User: The target is a DUF1652 domain-containing protein from Pseudomonas: MKCMSLPRACELINIYFQPLAFEAALDAPQSLHACVFDPASGERLLTVLGIHCNTSPTLHDVKRIIRTIESDLQIVMPSVRSGALPATL

The starting binder is a nanobody, with both chains numbered sequentially: QVQLQESGGGLVQAGGSLRLSCAASGNIDGLDKMGWYRQAPGKERELVAGISERGVTIYADSVKGRFTISRDNAKNTVYLQMNSLKPEDTAVYYCAVLILSDYDPDGVTIYWGQGTQVTVSS

Backbone model:
């Protein structure tokens, strides 16, 4: 199991969500606060509190965080399910 | 490590339909995102549609309501159903996959297909 720094984990998540912007910080020892923005407008699309994460996340943790954010985006923006959130691969 | 095989491009009249397919093979420990990009002559490559492992879809504004992306995880294949085609959709369409993997020193790799031509005549 390979650990990485929290800044590196956030970078991978940011790459995954492009063109949307992803920002995060620990707000408690194992609790992550994350935000997703539209970088063109600065509009906050989503805030998720209490994501389980520490300072040495694994790739499994990164994928879990991504899945949490995607699920929450679908819930708060159901009208965009068919293409309102453009992404760059 | 990962090979992408695109098919389904061609020439079609405006208002017509095409279905693009892209099958991924090789060392596939996770196709975390799959998608389609396109590049018209003299323009930058742009995202057309993307789909996550769990089926969350994203579309460019210019194709919403006309194009549908889907994936078959058992076959590691992504599809783009293109309806109500316009001459402006003429481009080379590229399949792309994003993989998050411990095997990559950067933790992420993006693979690209060779592209398939879609030409929409008026």
């Amino acid at each position: 199991m390979k650990c990485m720094s929290l800044p590196r984990a956030c970078e991978l998540i940011n790459i995954y969500f492009q063109p949307l912007a992803f920002e995060a910080a620990l707000d408690a020892p194992q609790s992550l606060h994350a935000c997703v923005f539209d970088p063109a407008s600065g509009e906050r699309l989503l805030t998720v509190l209490g994501i389980h994460c520490n300072t040495s996340p694994t790739l499994h943790d990164v994928k879990r965080i991504i899945r949490t954010i995607e699920s929450d985006l679908q819930i708060v923006m159901p009208s965009v399910r068919s293409g309102a959130l453009p992404a760059t691969l | 490590q990962v090979q992408l095989q695109e098919s389904g491009g061609g020439l079609v009249q405006a208002g017509g339909s095409l279905r693009l397919s892209c099958a991924a093979s090789g060392n596939i420990d996770g196709l975390d995102k799959m998608g389609w990009y396109r590049q018209a002559p003299g323009k930058e490559r742009e995202l057309v549609a993307g789909i996550s492992e769990r089926g969350v879809t994203i579309y460019a504004d210019s194709v919403k309501g006309r194009f549908t992306i889907s994936r078959d995880n058992a076959k590691n294949t992504v599809y783009l159903q293109m309806n109500s085609l316009k001459p402006e959709d003429t481009a080379v369409y590229y399949c792309a996959v994003l993989i998050l993997s411990d095997y990559d020193p950067d933790g992420v790799t993006i693979y690209w297909g060779q592209g398939t031509q879609v030409t929409v005549s008026s």

Model: Every structure and effect on binding here comes from computation, not experiment.

User: In the binder's CDR2, Glu53 forms a salt bridge with target Arg67, and Tyr59 grazes target Ser82. Is a variant with glutamate 53 to leucine and tyrosine 59 to tryptophan predicted to bind more strongly?

Model: No, it appears comparable, so the starting design remains the incumbent. Leu53 has no stable contact, while Trp59 makes a backbone-to-backbone hydrogen bond with target Ser82. The effects may cancel, or both may be small.

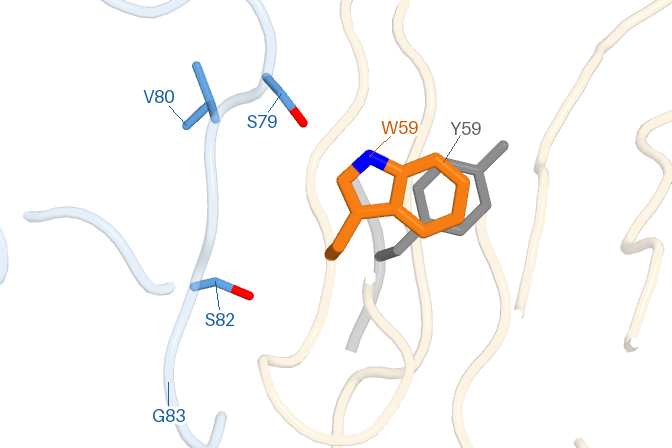
Tyrosine 59 (gray) to tryptophan (orange), with target Ser79, Val80, Ser82 and Gly83 in blue. The close-ups each come from a single predicted structure, whose polar contacts are dashed; the text follows the consensus of the predictions, so the two can differ.

User: Is tyrosine 59 to serine, alone, a help, a hindrance or neither?

Model: Neither, by prediction. The pose shifts and Ser59 makes no lasting contact, suggesting that the ring contributes little.

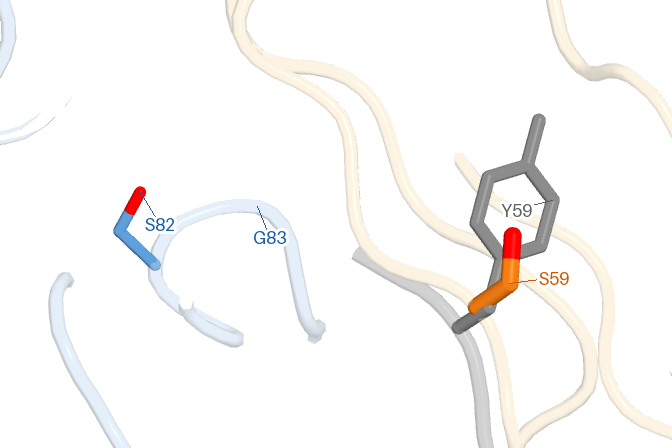
Tyrosine 59 to serine, with target Ser82 and Gly83.

User: Asp102 in CDR3 rests against target Leu59. Good or bad for binding: aspartate 102 to phenylalanine?

Model: Bad, as modelled. Phe102 lies against target Lys2 and Leu59, the binder moves, and its Asp61 gains a salt bridge with target Arg81. These added contacts don't explain the decline.

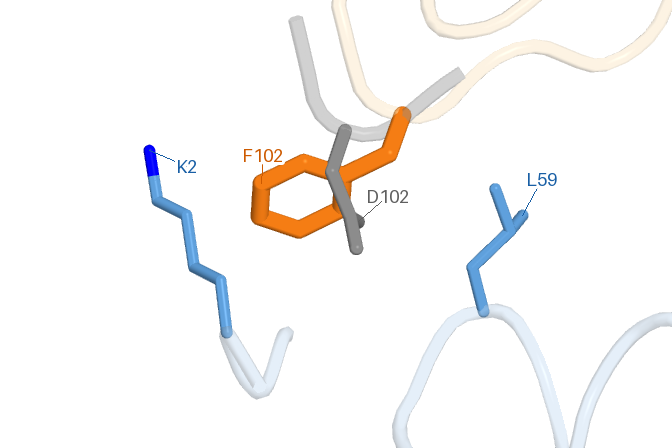
Aspartate 102 to phenylalanine, with target Lys2 and Leu59.

User: Back beside target Ser82, is tyrosine 59 to valine predicted to strengthen binding?

Model: No, it appears comparable. Val59 has no steady partner, again suggesting a tolerant position at the interface's edge.

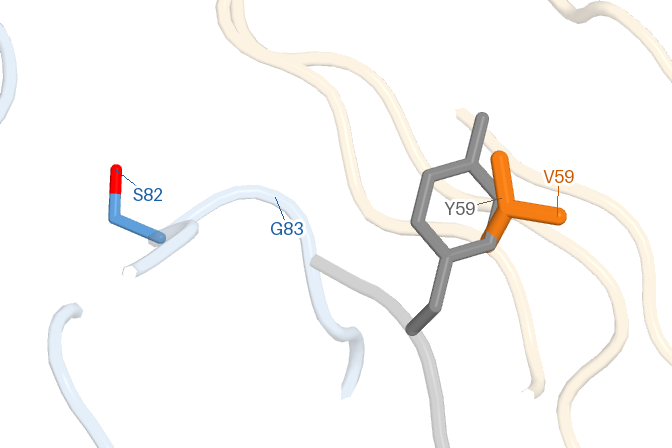
Tyrosine 59 to valine, with target Ser82 and Gly83.

User: Ser101 in CDR3 brushes target Leu59. What is your verdict on serine 101 to leucine?

Model: A large predicted hindrance. The binder can no longer be placed reliably on the target. Perhaps the loop needs a small residue here to keep its shape.

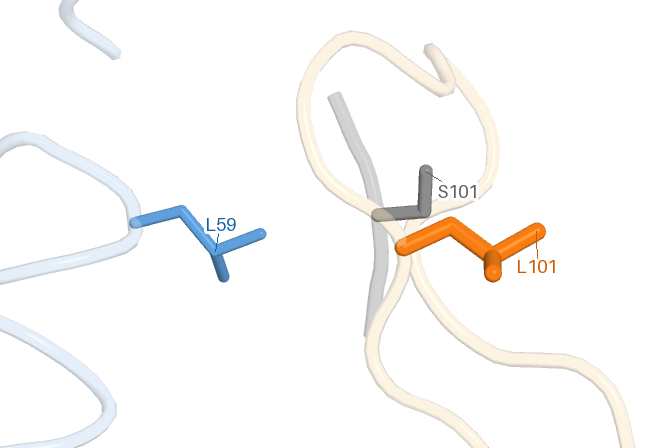
Serine 101 to leucine, with target Leu59.

User: Ile110 in CDR3 leans on target Leu89. Good or bad: isoleucine 110 to glutamine?

Model: Good, by prediction, and this becomes the incumbent. Gln110 makes no stable target contact, so the gain has no obvious interface explanation. A polar side chain may suit an exposed position.

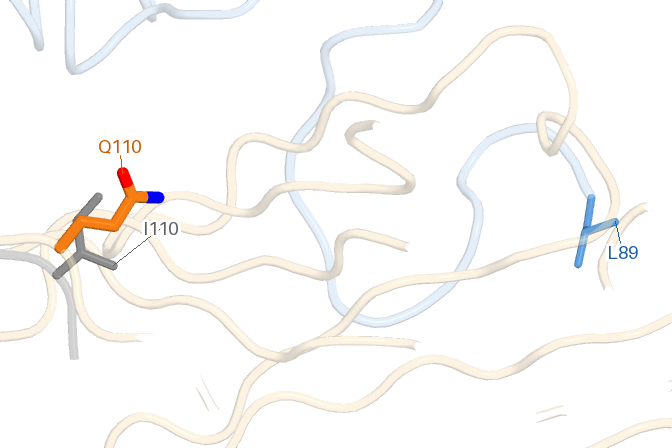
Isoleucine 110 to glutamine, with target Leu89.

User: Asp32 in CDR1 forms a salt bridge with target Lys63. Is the aspartate 32 to isoleucine variant predicted to bind more strongly?

Model: No, it appears comparable, and the incumbent stays. Ile32 only skims target Tyr16. In the shifted pose, binder Leu31 meets target Arg67, and binder Ser52 and Glu53 engage target Tyr16, possibly offsetting the lost bridge.

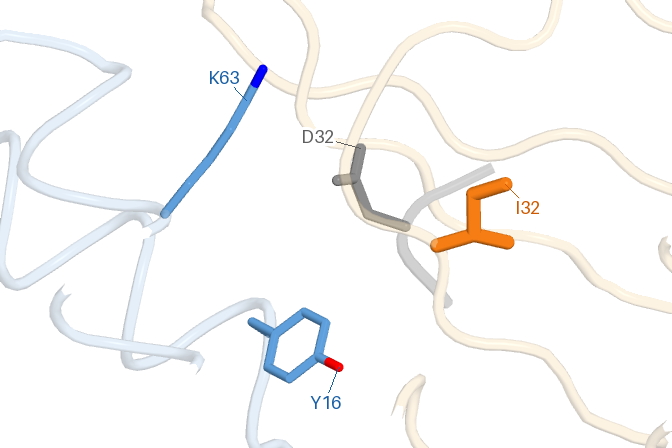
Aspartate 32 to isoleucine, with target Tyr16 and Lys63.

User: Val108 in CDR3 sits against target Leu12 and Ile15. Does valine 108 to glutamine help, hinder or do neither?

Model: It is predicted to hinder. Gln108 finds no steady contact and the pose moves, separating binder Arg54 from target Arg67 and binder Asp106 from target Arg8. In this setting, glutamine seems unable to replace valine's hydrophobic packing.

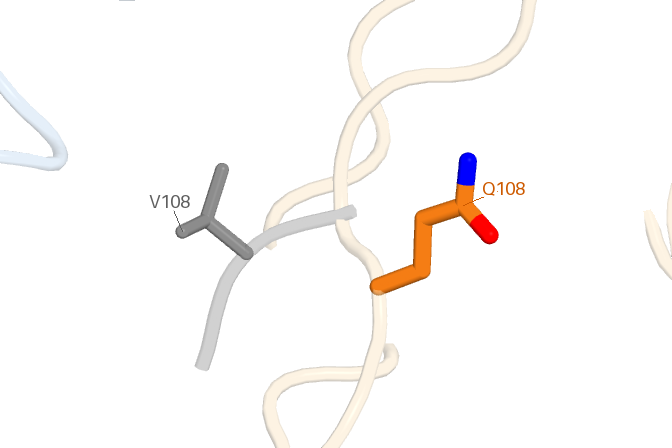
Valine 108 to glutamine, with the old binder overlaid on the new pose and no target residue near enough to draw.

User: Gly107 in CDR3 lightly touches target Arg8 and Leu59. Good or bad: glycine 107 to phenylalanine?

Model: Good, as computed, so it joins Gln110 in the incumbent. Phe107 nestles against target Lys2, Met4 and Leu12. The pose shifts and binder Leu98 loosens from target Tyr16, but covering a largely nonpolar patch that glycine cannot reach probably outweighs that.

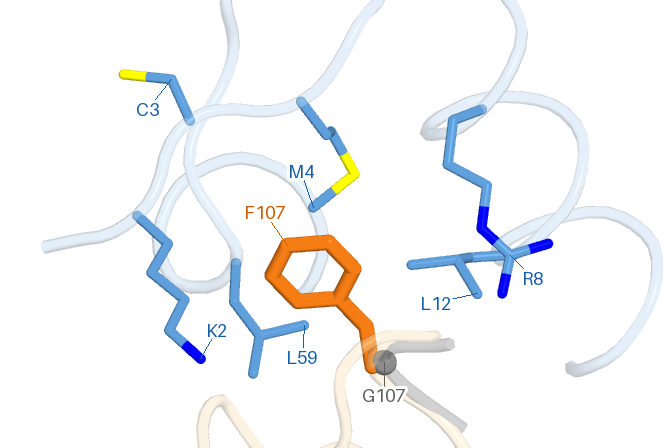
Glycine 107 to phenylalanine, with target Lys2, Met4, Arg8, Leu12 and Leu59.

User: Binder Tyr59 now grazes target Ser79, and the backbone of Asp106 in CDR3 hydrogen-bonds to target Arg8. Is tyrosine 59 to serine plus aspartate 106 to alanine predicted to strengthen binding?

Model: No, it appears comparable, and neither mutation is kept. Ser59 loses contact, while Ala106 retains the backbone bond, which suggests the acidic side chain is dispensable.

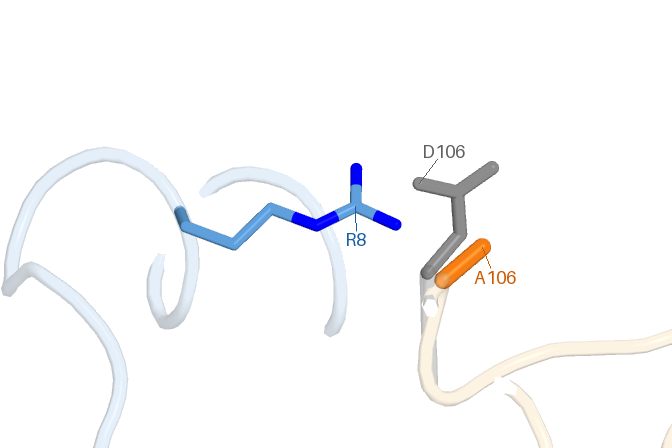
Aspartate 106 to alanine, with target Arg8.

User: Binder Ser101 still brushes target Leu59. What is your verdict on serine 101 to aspartate?

Model: A predicted hindrance. Asp101 makes the same glancing contact, so contacts give no explanation. Together with the leucine result, this suggests a need for something small and uncharged.

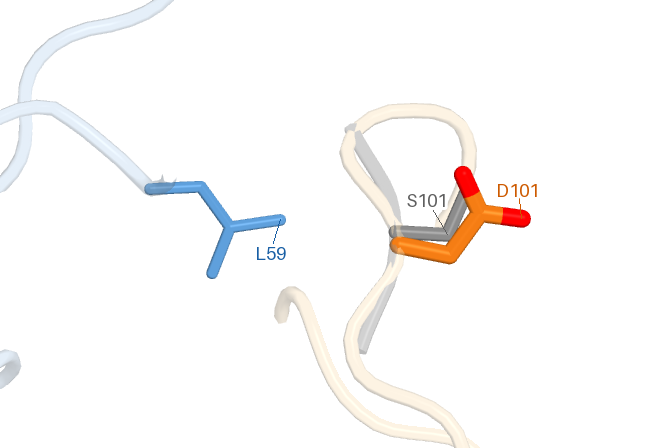
Serine 101 to aspartate, with target Leu59.

User: Leu98 in CDR3 just reaches target Ile15 and Tyr16. Good or bad: leucine 98 to tyrosine?

Model: Bad, as modelled. Tyr98 presses on target Ile15 and the binder shifts, settling its Leu31 against target Tyr16, Lys63 and Ile66. Target Lys63 loses its salt bridge to binder Asp32 and its hydrogen bond to the backbone of binder Leu100. The larger ring may fit poorly.

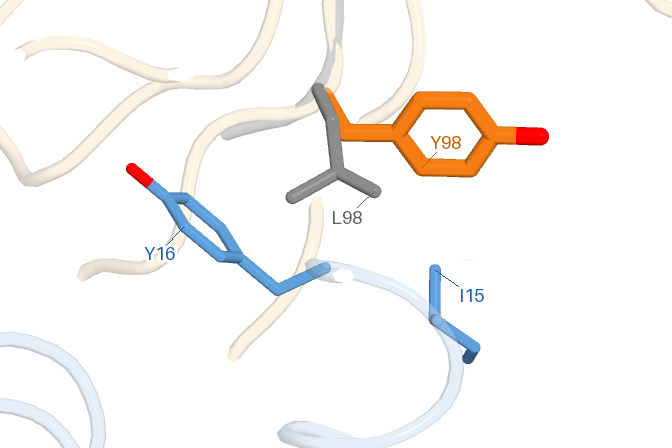
Leucine 98 to tyrosine, with target Ile15 and Tyr16.

User: Thr57 in CDR2 hydrogen-bonds to the backbone of target Val80. Is the threonine 57 to alanine variant predicted to bind more strongly?

Model: Yes, it appears to, and it becomes the incumbent. Ala57 has no stable contact. The pose shifts, with binder Leu31 gaining the same packing as in the previous variant and target Lys63 losing the same bonds. Since the outcomes differ, that exchange alone cannot explain the gain. Releasing threonine's bond may let CDR2 settle more comfortably.

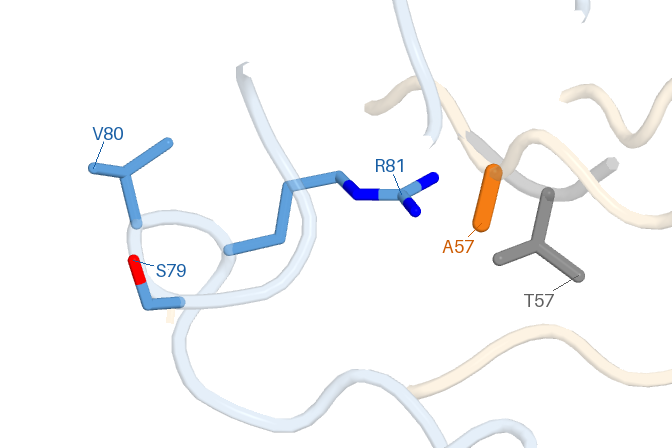
Threonine 57 to alanine, with target Ser79, Val80 and Arg81.

User: Ile58 in CDR2 lies against target Phe17, Pro19 and Leu20, and binder Val108 against target Leu12. Is isoleucine 58 to leucine plus valine 108 to glutamine a help, a hindrance or neither?

Model: A predicted help, and both enter the incumbent. Leu58 stays on target Phe17 and Leu20. Gln108 rests on target Leu12 and hydrogen-bonds to target Arg8, while binder Leu98 regains target Tyr16. The intervening pose changes may give glutamine's amide a partner it lacked earlier, but neither mutation can be credited alone.

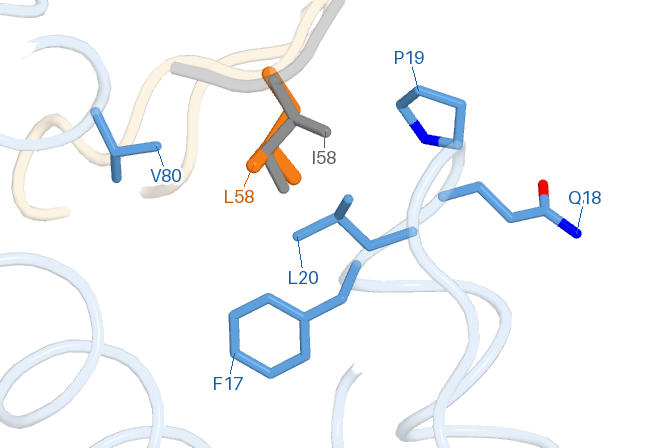
Isoleucine 58 to leucine, with target Phe17, Gln18, Pro19, Leu20 and Val80.

User: Lys33 in CDR1 lies along target Tyr16 and hydrogen-bonds to the backbone of target Tyr16 and Gln18. Good or bad: lysine 33 to phenylalanine?

Model: Very bad, by prediction. Phe33 still contacts target Tyr16, but its ring cannot donate those bonds. Binder Asp32 and Glu53 also lose backbone bonds to that tyrosine, and binder Ser52 loses its packing against target Glu70. Lysine probably anchors this whole network.

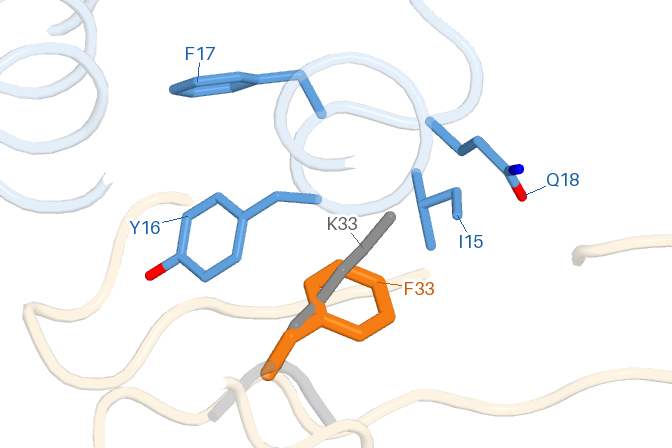
Lysine 33 to phenylalanine, with target Ile15, Tyr16, Phe17 and Gln18.

User: Leu31 in CDR1 is tucked against target Tyr16, Lys63 and Ile66. Is leucine 31 to tyrosine predicted to strengthen binding?

Model: No, it appears to weaken it. Tyr31 makes no steady contact, perhaps being too bulky for the niche. Binder Asp32 trades target Tyr16 for a salt bridge with target Lys63, and binder Ser52 stops packing against target Tyr16 and Glu70. New polar bonds from binder Arg54 to target Arg67 and Glu70 apparently don't compensate.

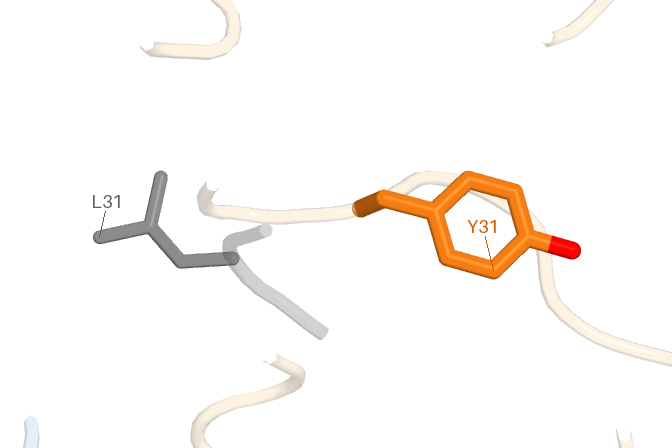
Leucine 31 to tyrosine, with the old binder overlaid on the new pose and no target residue near enough to draw.

User: Leu100 in CDR3 skims target Leu12, Tyr16, Leu59, Lys63 and Ile66. What is your verdict on leucine 100 to proline?

Model: A large predicted hindrance. Pro100 rests only on target Leu59. Binder Asp32 and Glu53 lose their backbone bonds to target Tyr16, and binder Ser52 its packing against target Glu70. Proline's shorter reach and constrained backbone may distort CDR3 and unseat the neighbouring loops.

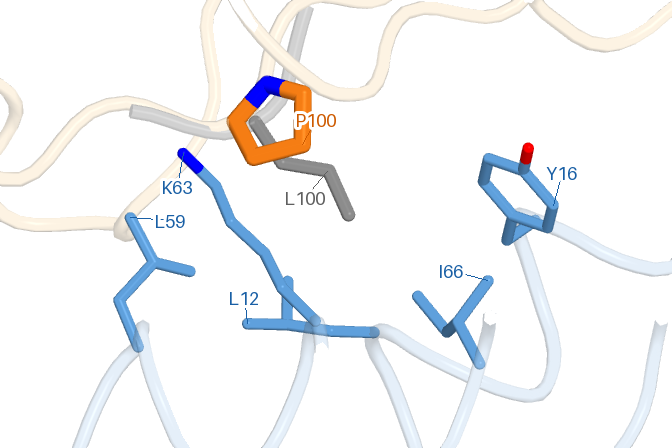
Leucine 100 to proline, with target Leu12, Tyr16, Leu59, Lys63 and Ile66.

User: Which design is best overall?

Model: The incumbent carrying Ala57, Leu58, Phe107, Gln108 and Gln110, which has a confidently modelled interface and is predicted to bind far better than the start: QVQLQESGGGLVQAGGSLRLSCAASGNIDGLDKMGWYRQAPGKERELVAGISERGVALYADSVKGRFTISRDNAKNTVYLQMNSLKPEDTAVYYCAVLILSDYDPDFQTQYWGQGTQVTVSS

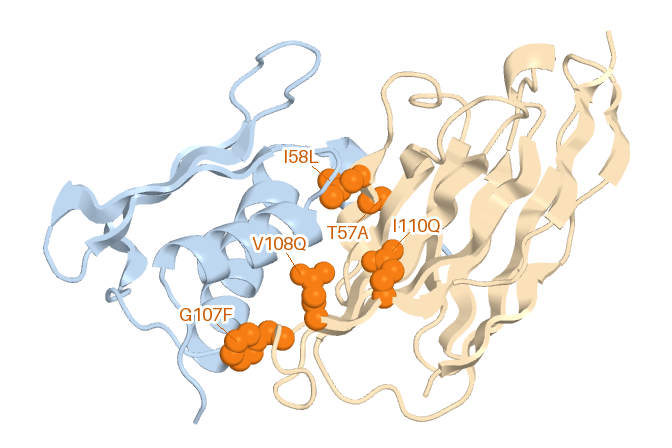
The final complex, with the target pale blue, the binder pale orange and the mutated side chains as orange spheres.

User: What does this target want from a binder?

Model: The predictions favor surrounding target Tyr16, with binder Lys33 donating hydrogen bonds to the target backbone, leucines at 31 and 98 against the tyrosine, and Leu100 nearby. They also favor an aromatic ring at binder 107 over target Met4 and Leu12, and an aliphatic residue at 58 against target Phe17 and Leu20. Glutamine at 108 appears suitable when it can reach target Arg8. Alanine at binder 57 and glutamine at 110 are favored without steady contacts, while 59 tolerates varied side chains.

They disfavor aromatic replacements at binder 31, 33, 98 and 102, bulk or negative charge at 101, and proline at 100. Extra contacts alone do not ensure better predicted binding, so each mutation needs judging in the pose it produces.